# Side-chain swaps in a minibinder against Paenibacillus FlgN

The target was the FlgN protein from Paenibacillus.

Target sequence: MSVSEIVNVLNRIIECHQELRELGTRKREAILQNSIEELSAIVQKESKAVKEIQELDQRRVVKINEYMVTRCYKTNPFITVGELVKLVFKAEEKQQLMDCQERLLKEIRELKELNALNQQLVEQSLGFIDLSLDLLTATPEQDAIYANPTQQGQAKRKNAYFDTRA

Starting binder sequence: NRDSLKEKAKKVYKKLKKFFKKLEEEEEEDEGGDGDKKKKKKAIMKKIVRLLIIRIILLILAQSL

Co-folded model of the target and the binder:
């Protein structure tokens, strides 16, 4: 057994991560444009890609352990590509695995960065909604008894029968 | 942390819906006579809250993965 089956699985995992990055870029635009239809399509495709990655990762572990058994090594359900590289002696095969590892790590880092940016967008959007609700519940019609200059927050809550802030 | 943000979004969603229900109850109890300005202001507020509810649903969907 050669490393080619392992490299094929790794390349497919890399492709799934590249798809997730493309979907993440589209997701950011869908959030900005308030397009629930586009977002729903993206989330469905993301769910499929994540499921496929989970299946491919299980296949990766299986293929690595099969390779290790043929070389009389101990199997390990948590074995990494980096650990496999140390056990492979053919320079070409070692280089193929190292290349896949580097590419996959790059894709993972870039995807994490994109997800963090999208999370920040969601946090900012949520903050705006929460602030807008606070302003709406502080209207004079709901808090029209008295305005005490030194009790800004109290007047909004104590003198209105609406308690919508919490 | 995605789980924490999703819970925050759900809390804001509940606050929005509660406020929207209060606006609907006030409109149903209005016997009239307070003036068109108060009714127009409530109508505008309901439209704004409805748009915010749609927006928060989108944000929750964005976190569903």
């Amino acid at each position: 057994m050669s490393v080619s089956e392992i490299v094929n699985v790794l390349n497919r995992i890399i492709e799934c991560h590249q798809e997730l990055r493309e979907l993440g870029t589209r997701k950011r635009e869908a959030i900005l444009q308030n397009s629930i239809e586009e977002l729903s399509a993206i989330v469905q495709k993301e769910s499929k890609a994540v499921k496929e990655i989970q299946e491919l990762d299980q296949r990766r572990v299986v293929k690595i352990n099969e390779y290790m058994v043929t070389r009389c090594y101990k199997t390990n359900p948590f074995i990494t590509v980096g650990e496999l590289v140390k056990l492979v002696f053919k320079a070409e095969e070692k280089q193929q695995l190292m290349d896949c590892q580097e590419r996959l790590l790059k894709e993972i880092r870039e995807l994490k960065e994109l997800n963090a940016l999208n999370q920040q967008l969601v946090e900012q959007s949520l903050g705006f909604i929460d602030l807008s609700l606070d302003l709406l519940t502080a209207t004079p019609e709901q808090d029209a008894i008295y305005a005490n200059p030194t009790q800004q927050g109290q007047a909004k809550r104590k003198n209105a029968y609406f308690d919508t802030r919490a | 942390n995605r789980d924490s943000l999703k819970e925050k979004a759900k809390k804001v969603y509940k606050k929005l819906k509660k406020f929207f229900k209060k606006l609907e109850e006030e409109e149903e109890e209005d016997e009239g006579g307070d003036g068109d300005k108060k009714k127009k202001k409530k109508a505008i507020m309901k439209k704004i809250v409805r748009l915010l509810i749609i927006r928060i649903i989108l944000l929750i969907l964005a976190q569903s993965l």

All structures and outcomes below were computed from predicted models of the binding interface, and none was measured.

## The binder's C-terminal end and the surface around target L39

The first mutant, V12->F + L58->A + L61->I, ranked lower than the starting binder, which remained the working design. Binder L58 had covered target I31, N34, I36 and L39, whereas alanine reached only N34. I61 kept target L39 but lost S40 and V43, and F12 added target I129. Lost hydrophobic packing may explain the drop, although the binder also shifted and no swap was isolated.

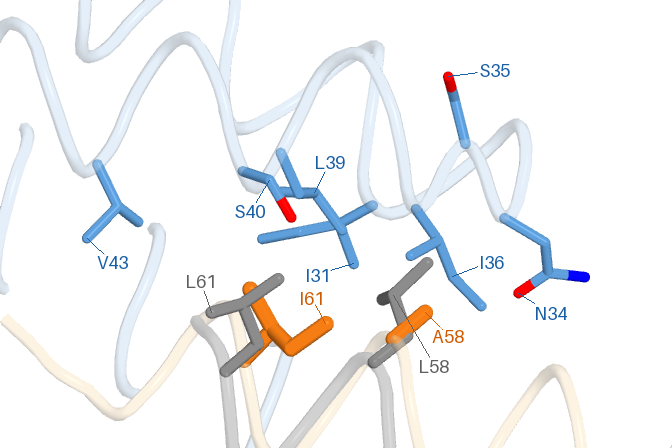
L58->A + L61->I near target I31, I36, L39 and V43, with old side chains in gray, new ones in orange and target residues in blue. Throughout, dashed lines are the polar contacts of just the one model drawn; the description keeps to bonds found in a majority of the models.

Predicted affinity fell with L58->F + A62->S + L65->I. The phenylalanine additionally reached target A30 and S35, and serine kept the contacts of A62, but I65 lost target S47 and V50. The binder moved, and its L61 came off target L39 and S40. Broader contact at one position thus came with losses nearby.

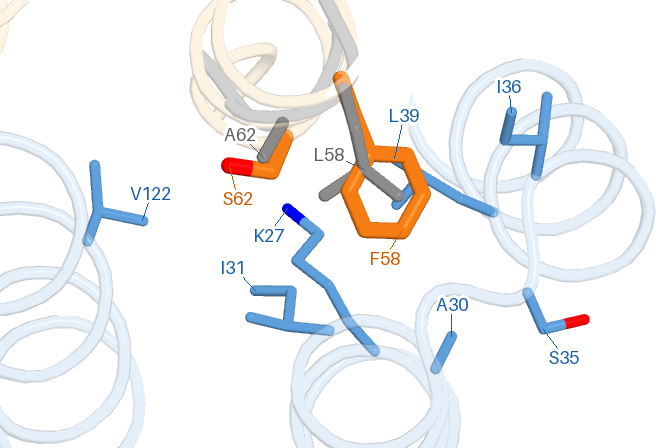
L58->F + A62->S among target K27, A30, I31, I36 and L39.

E26->M + L61->V scored below the working design. Binder position 26 made no consistent target contact with either side chain. Valine at 61 kept target L39 and gained I36 but gave up S40 and V43, as isoleucine had, suggesting that leucine fitted this surface better than β-branched residues.

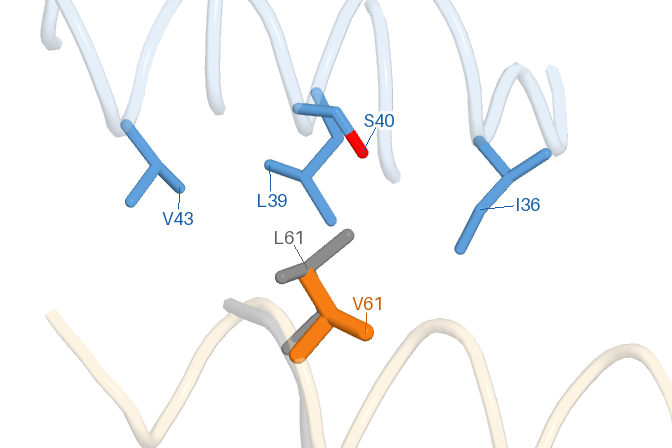
L61->V beside target I36, L39, S40 and V43.

M45->K + L65->N ranked higher and became the working design. M45 had rested on target T139, while lysine lay against L136, probably through its aliphatic stem. L65 had contacted target E46, S47 and V50, whereas asparagine only grazed S47. Polar residues may suit these peripheral sites, but the contacts did not clearly explain the gain.

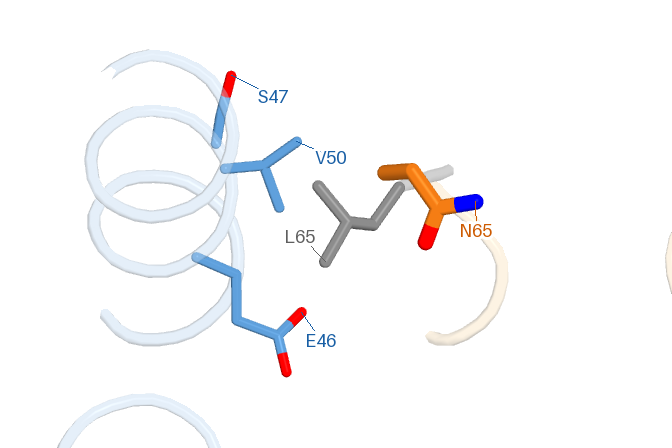
L65->N near target E46, S47 and V50.

## Along the target helix from Q119 to L136

R55->N ranked far lower, and the mutant could not be placed reliably on the target. The arginine had hydrogen-bonded to target N34, S125 and the backbone of I31 while lying against I129, linking two target segments. Asparagine was probably too short to span them.

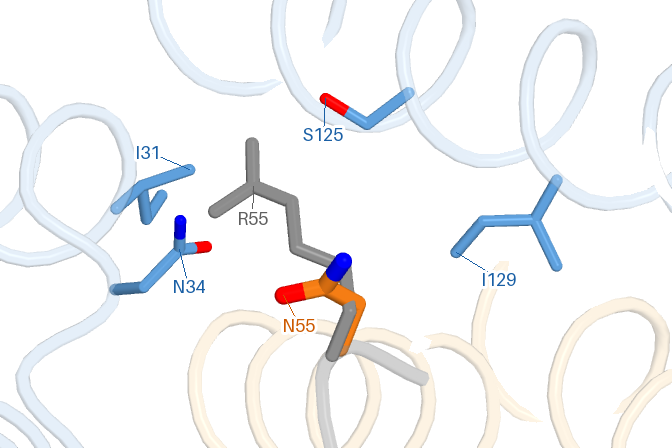
R55->N with target I31, N34, S125 and I129.

N1->H + A9->F + Q63->L left predicted affinity essentially unchanged and was not kept. F9 added target V122 to the L126 contact of alanine, while positions 1 and 63 stayed beside target Q119 and V122, respectively. Binder L5 lost target V122 and binder I56 lost I129, perhaps offsetting the added packing.

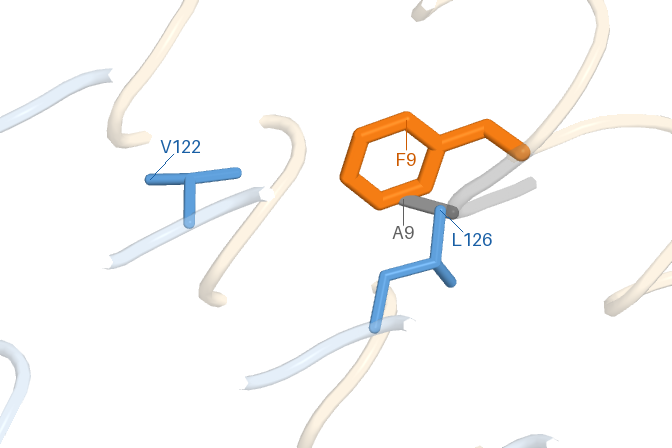
A9->F beside target V122 and L126.

K8->R + A62->K was predicted to destabilize the complex severely, leaving no dependable binding geometry. K8 had only brushed target L126. A62 had sat against target I31 and L39, with a backbone hydrogen bond to K27, and a long, charged side chain plausibly fitted that hydrophobic spot poorly.

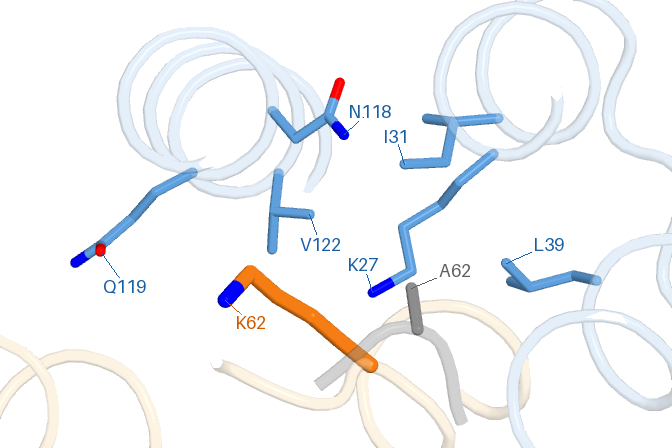
A62->K among target K27, I31, L39 and V122.

With L5->K + I48->S, predicted affinity fell sharply. K5 formed a salt bridge to target E123 and reached Q119, but lost the leucine's packing on V122. Serine barely reached target L136, which I48 had contacted well. The new charge pair apparently could not compensate for the lost hydrophobic contacts.

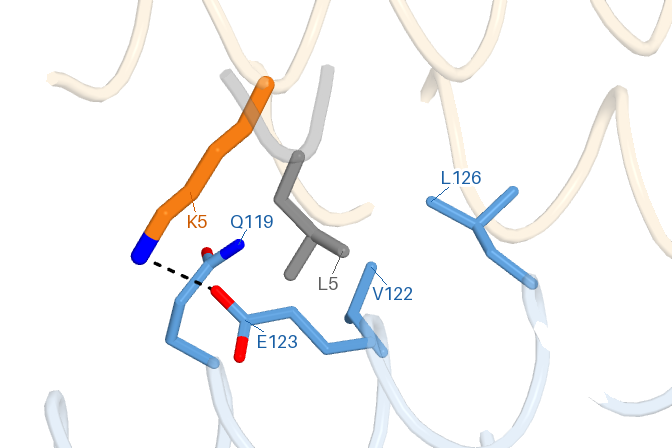
L5->K beside target Q119, V122, E123 and L126.

I56->F scored level with the working design and was not adopted. Isoleucine had touched target L126 and I129, and the ring kept only L126. Binder N1, L5 and K8 gained contacts at target Q119 or E123, while binder A9 left L126, so gains and losses may have balanced.

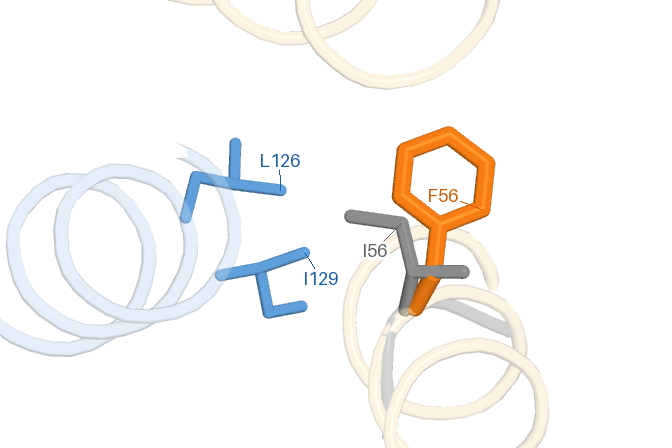
I56->F with target L126 and I129.

The R55->Q mutant ranked lower. Glutamine still lay against target I129 but made none of the arginine's hydrogen bonds to I31, N34 and S125. Its extra length may explain why it cost less than asparagine, yet neither amide offered the reach and multiple donors of arginine.

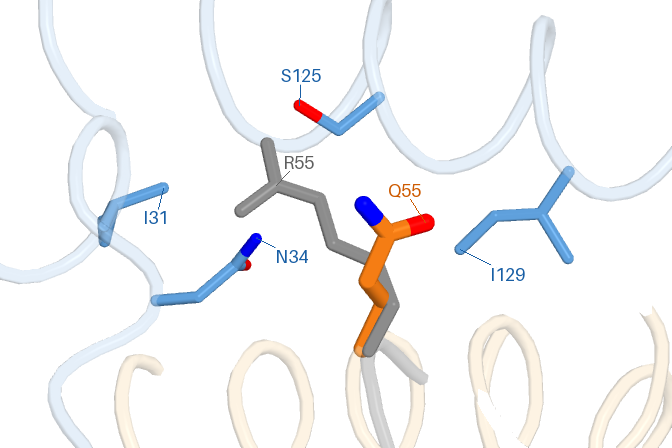
R55->Q near target I31, N34, S125 and I129.

L52->A scored far below the working design, and its placement on the target became uncertain. Leucine had packed against target I129 and S132. A methyl group cannot fill the same space, so this single swap probably hollowed out a central hydrophobic contact.

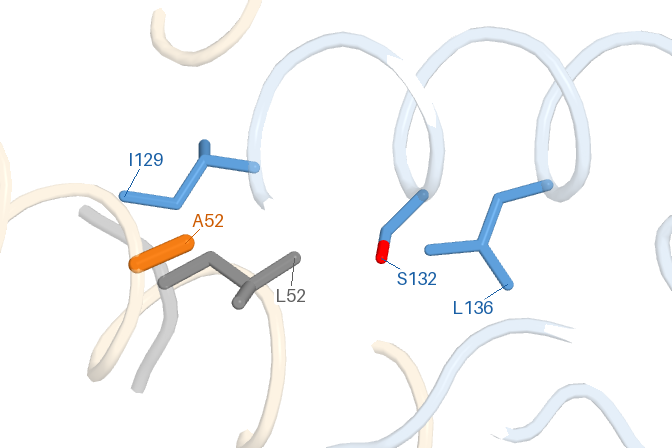
L52->A facing target I129, S132 and L136.

Predicted affinity dropped steeply for L16->D + A62->V, which gave no trustworthy model of the complex. L16 had rested on target I129 and L133, where a carboxylate would be costly to bury. Valine may also have crowded the site of A62 against target I31 and L39. Either swap could have been responsible.

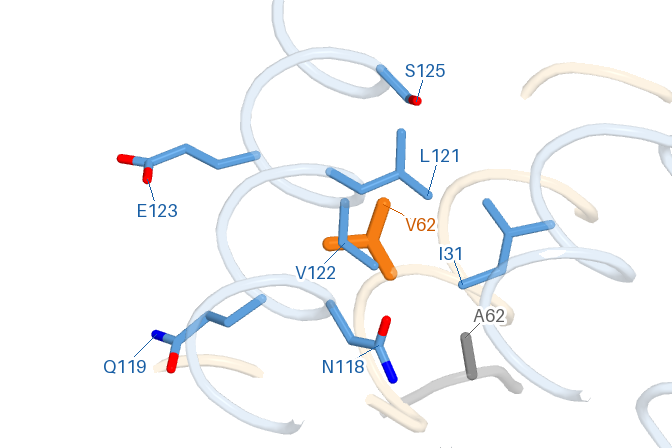
A62->V, with the mutant laid onto the earlier design's pose, near target I31, L121, V122 and S125.

K8->R alone was predicted to stabilize the complex and was carried forward. Where lysine had skimmed target L126, arginine packed against it and formed a salt bridge with D130. Binder K15 lost its own bridge to D130, and binder N65 gained a hydrogen bond to the backbone of target V43. This result pointed to A62->K as the damaging swap in the earlier pair.

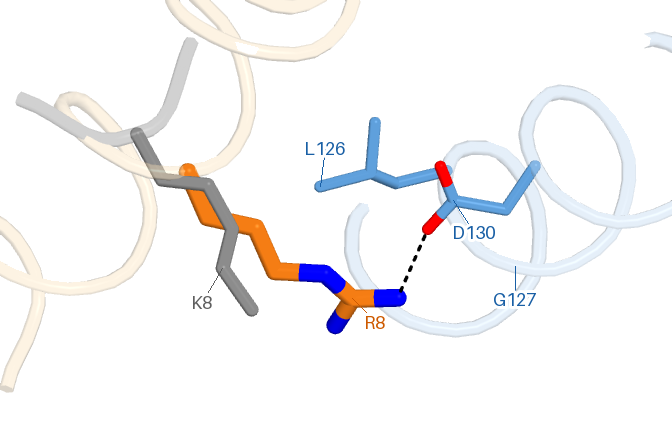
K8->R beside target L126, G127 and D130.

## The flanks of the interface, near target I31 and T137

E26->P + L58->R + A62->L ranked far lower, with no reliable bound arrangement. Arginine brought a charge to a site facing target I31, I36 and L39, and leucine added bulk where alanine had met I31 and L39. Position 26 had no steady target partner, but proline could have disrupted the binder's first helix. These possible causes were not separated.

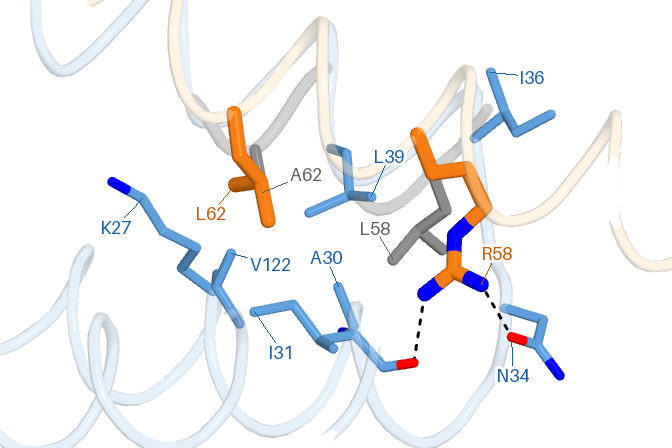
L58->R + A62->L among target K27, I31, N34, I36 and L39.

F19->V made little difference to the ranking, and F19 was retained. Valine kept target L133 and T137 but lost L136. Binder L16 also left target I129, and binder N65 lost its hydrogen bond to V43. The contacts did not explain why these losses were tolerated.

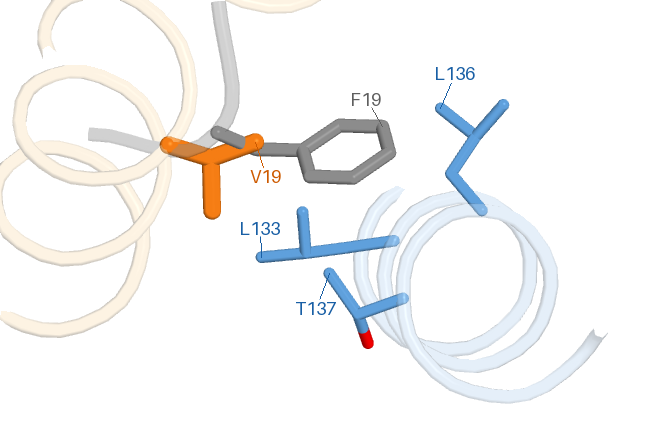
F19->V beside target L133, L136 and T137.

Predicted affinity rose with V12->L + K41->R + A43->E, and all three swaps entered the working design. L12 kept target I129 and added D130. R41 reached target E141, where lysine had made no consistent contact, while binder position 43 stayed off the interface. Binder N65 lost a hydrogen bond to target E46. Greater reach at 12 or 41 may have helped, but neither swap was tested alone.

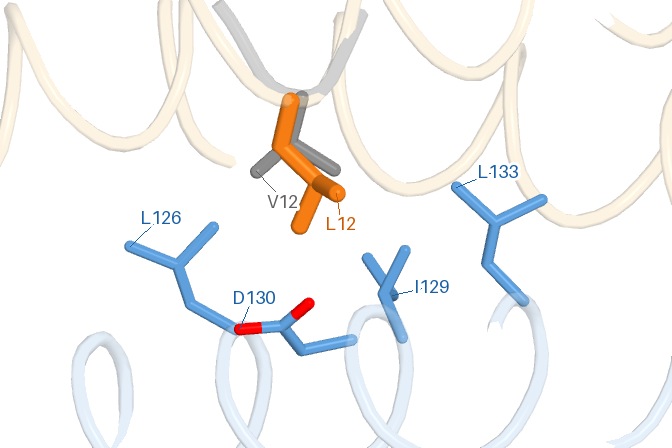
V12->L near target L126, I129, D130 and L133.

R41->N + Q63->Y scored far below that design. Asparagine lost the contact with target E141, tyrosine stayed on V122 as glutamine had, and binder I56 came off target L126. Removing a positive charge near the glutamate or adding bulk at 63 could have contributed, although these modest contact changes did not fully account for so large a drop.

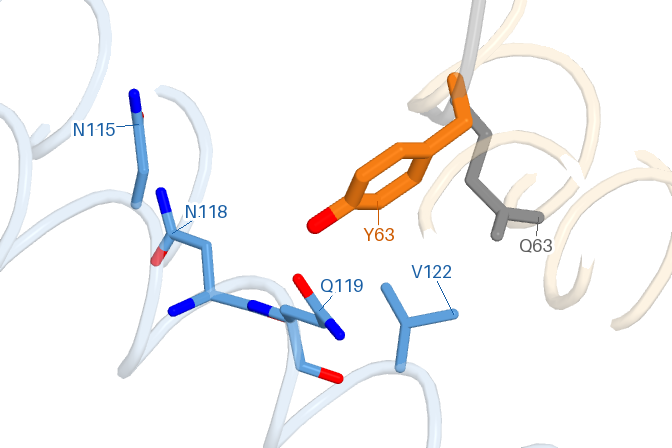
Q63->Y among target N115, N118, Q119 and V122.

F19->Y ranked about even with the working design and was not kept. Tyrosine preserved the packing on target L133, L136 and T137 and added a hydrogen bond to the L136 backbone. Binder K45 lost its bond to that same backbone and binder R41 left target E141, suggesting an exchange of interactions with no net gain.

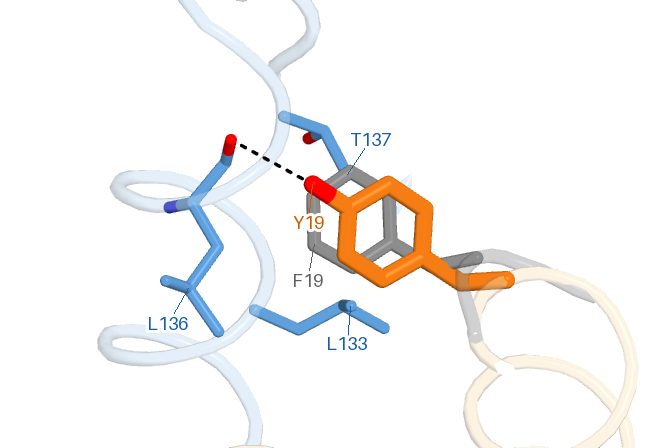
F19->Y with target L133, L136 and T137.

## The interface as a whole

The best design carried K8->R + V12->L + K41->R + A43->E + M45->K + L65->N. It ranked far higher than the starting binder, and its interface was predicted with confidence.

Final binder sequence: NRDSLKERAKKLYKKLKKFFKKLEEEEEEDEGGDGDKKKKRKEIKKKIVRLLIIRIILLILAQSN

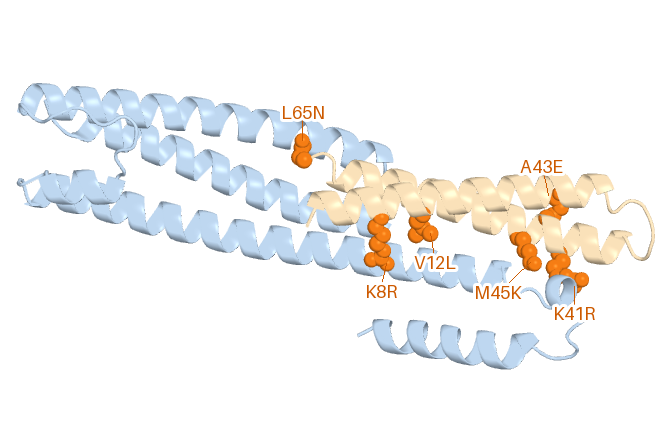
The whole final complex, with the target in pale blue, the binder in pale orange and side chains that differ from the start as orange spheres.

The predictions favored a largely hydrophobic binder face along target V122, L126, I129, L133 and L136. Single swaps gave clear support to two binder residues: L52, packed against target I129, and R55, hydrogen-bonded to I31, N34 and S125. Combined swaps suggested keeping binder L5, L16 and I48 hydrophobic as well. Against target I31, I36 and L39, the preferred arrangement was leucine at binder positions 58 and 61 with a small alanine at 62. Every mutant altering one of those three ranked lower, though each carried other swaps too.

Around this core, the predictions favored arginine at binder position 8, although its salt bridge to target D130 was absent from the final model. Binder K45 with N65, and L12 with R41 and E43, were favored as groups. Position 19 tolerated valine or tyrosine, and position 56 phenylalanine, without benefit. The predictions argued against shortening L52 or R55, enlarging A62, pairing N41 with Y63, or placing charges where the binder's hydrophobic core met the target.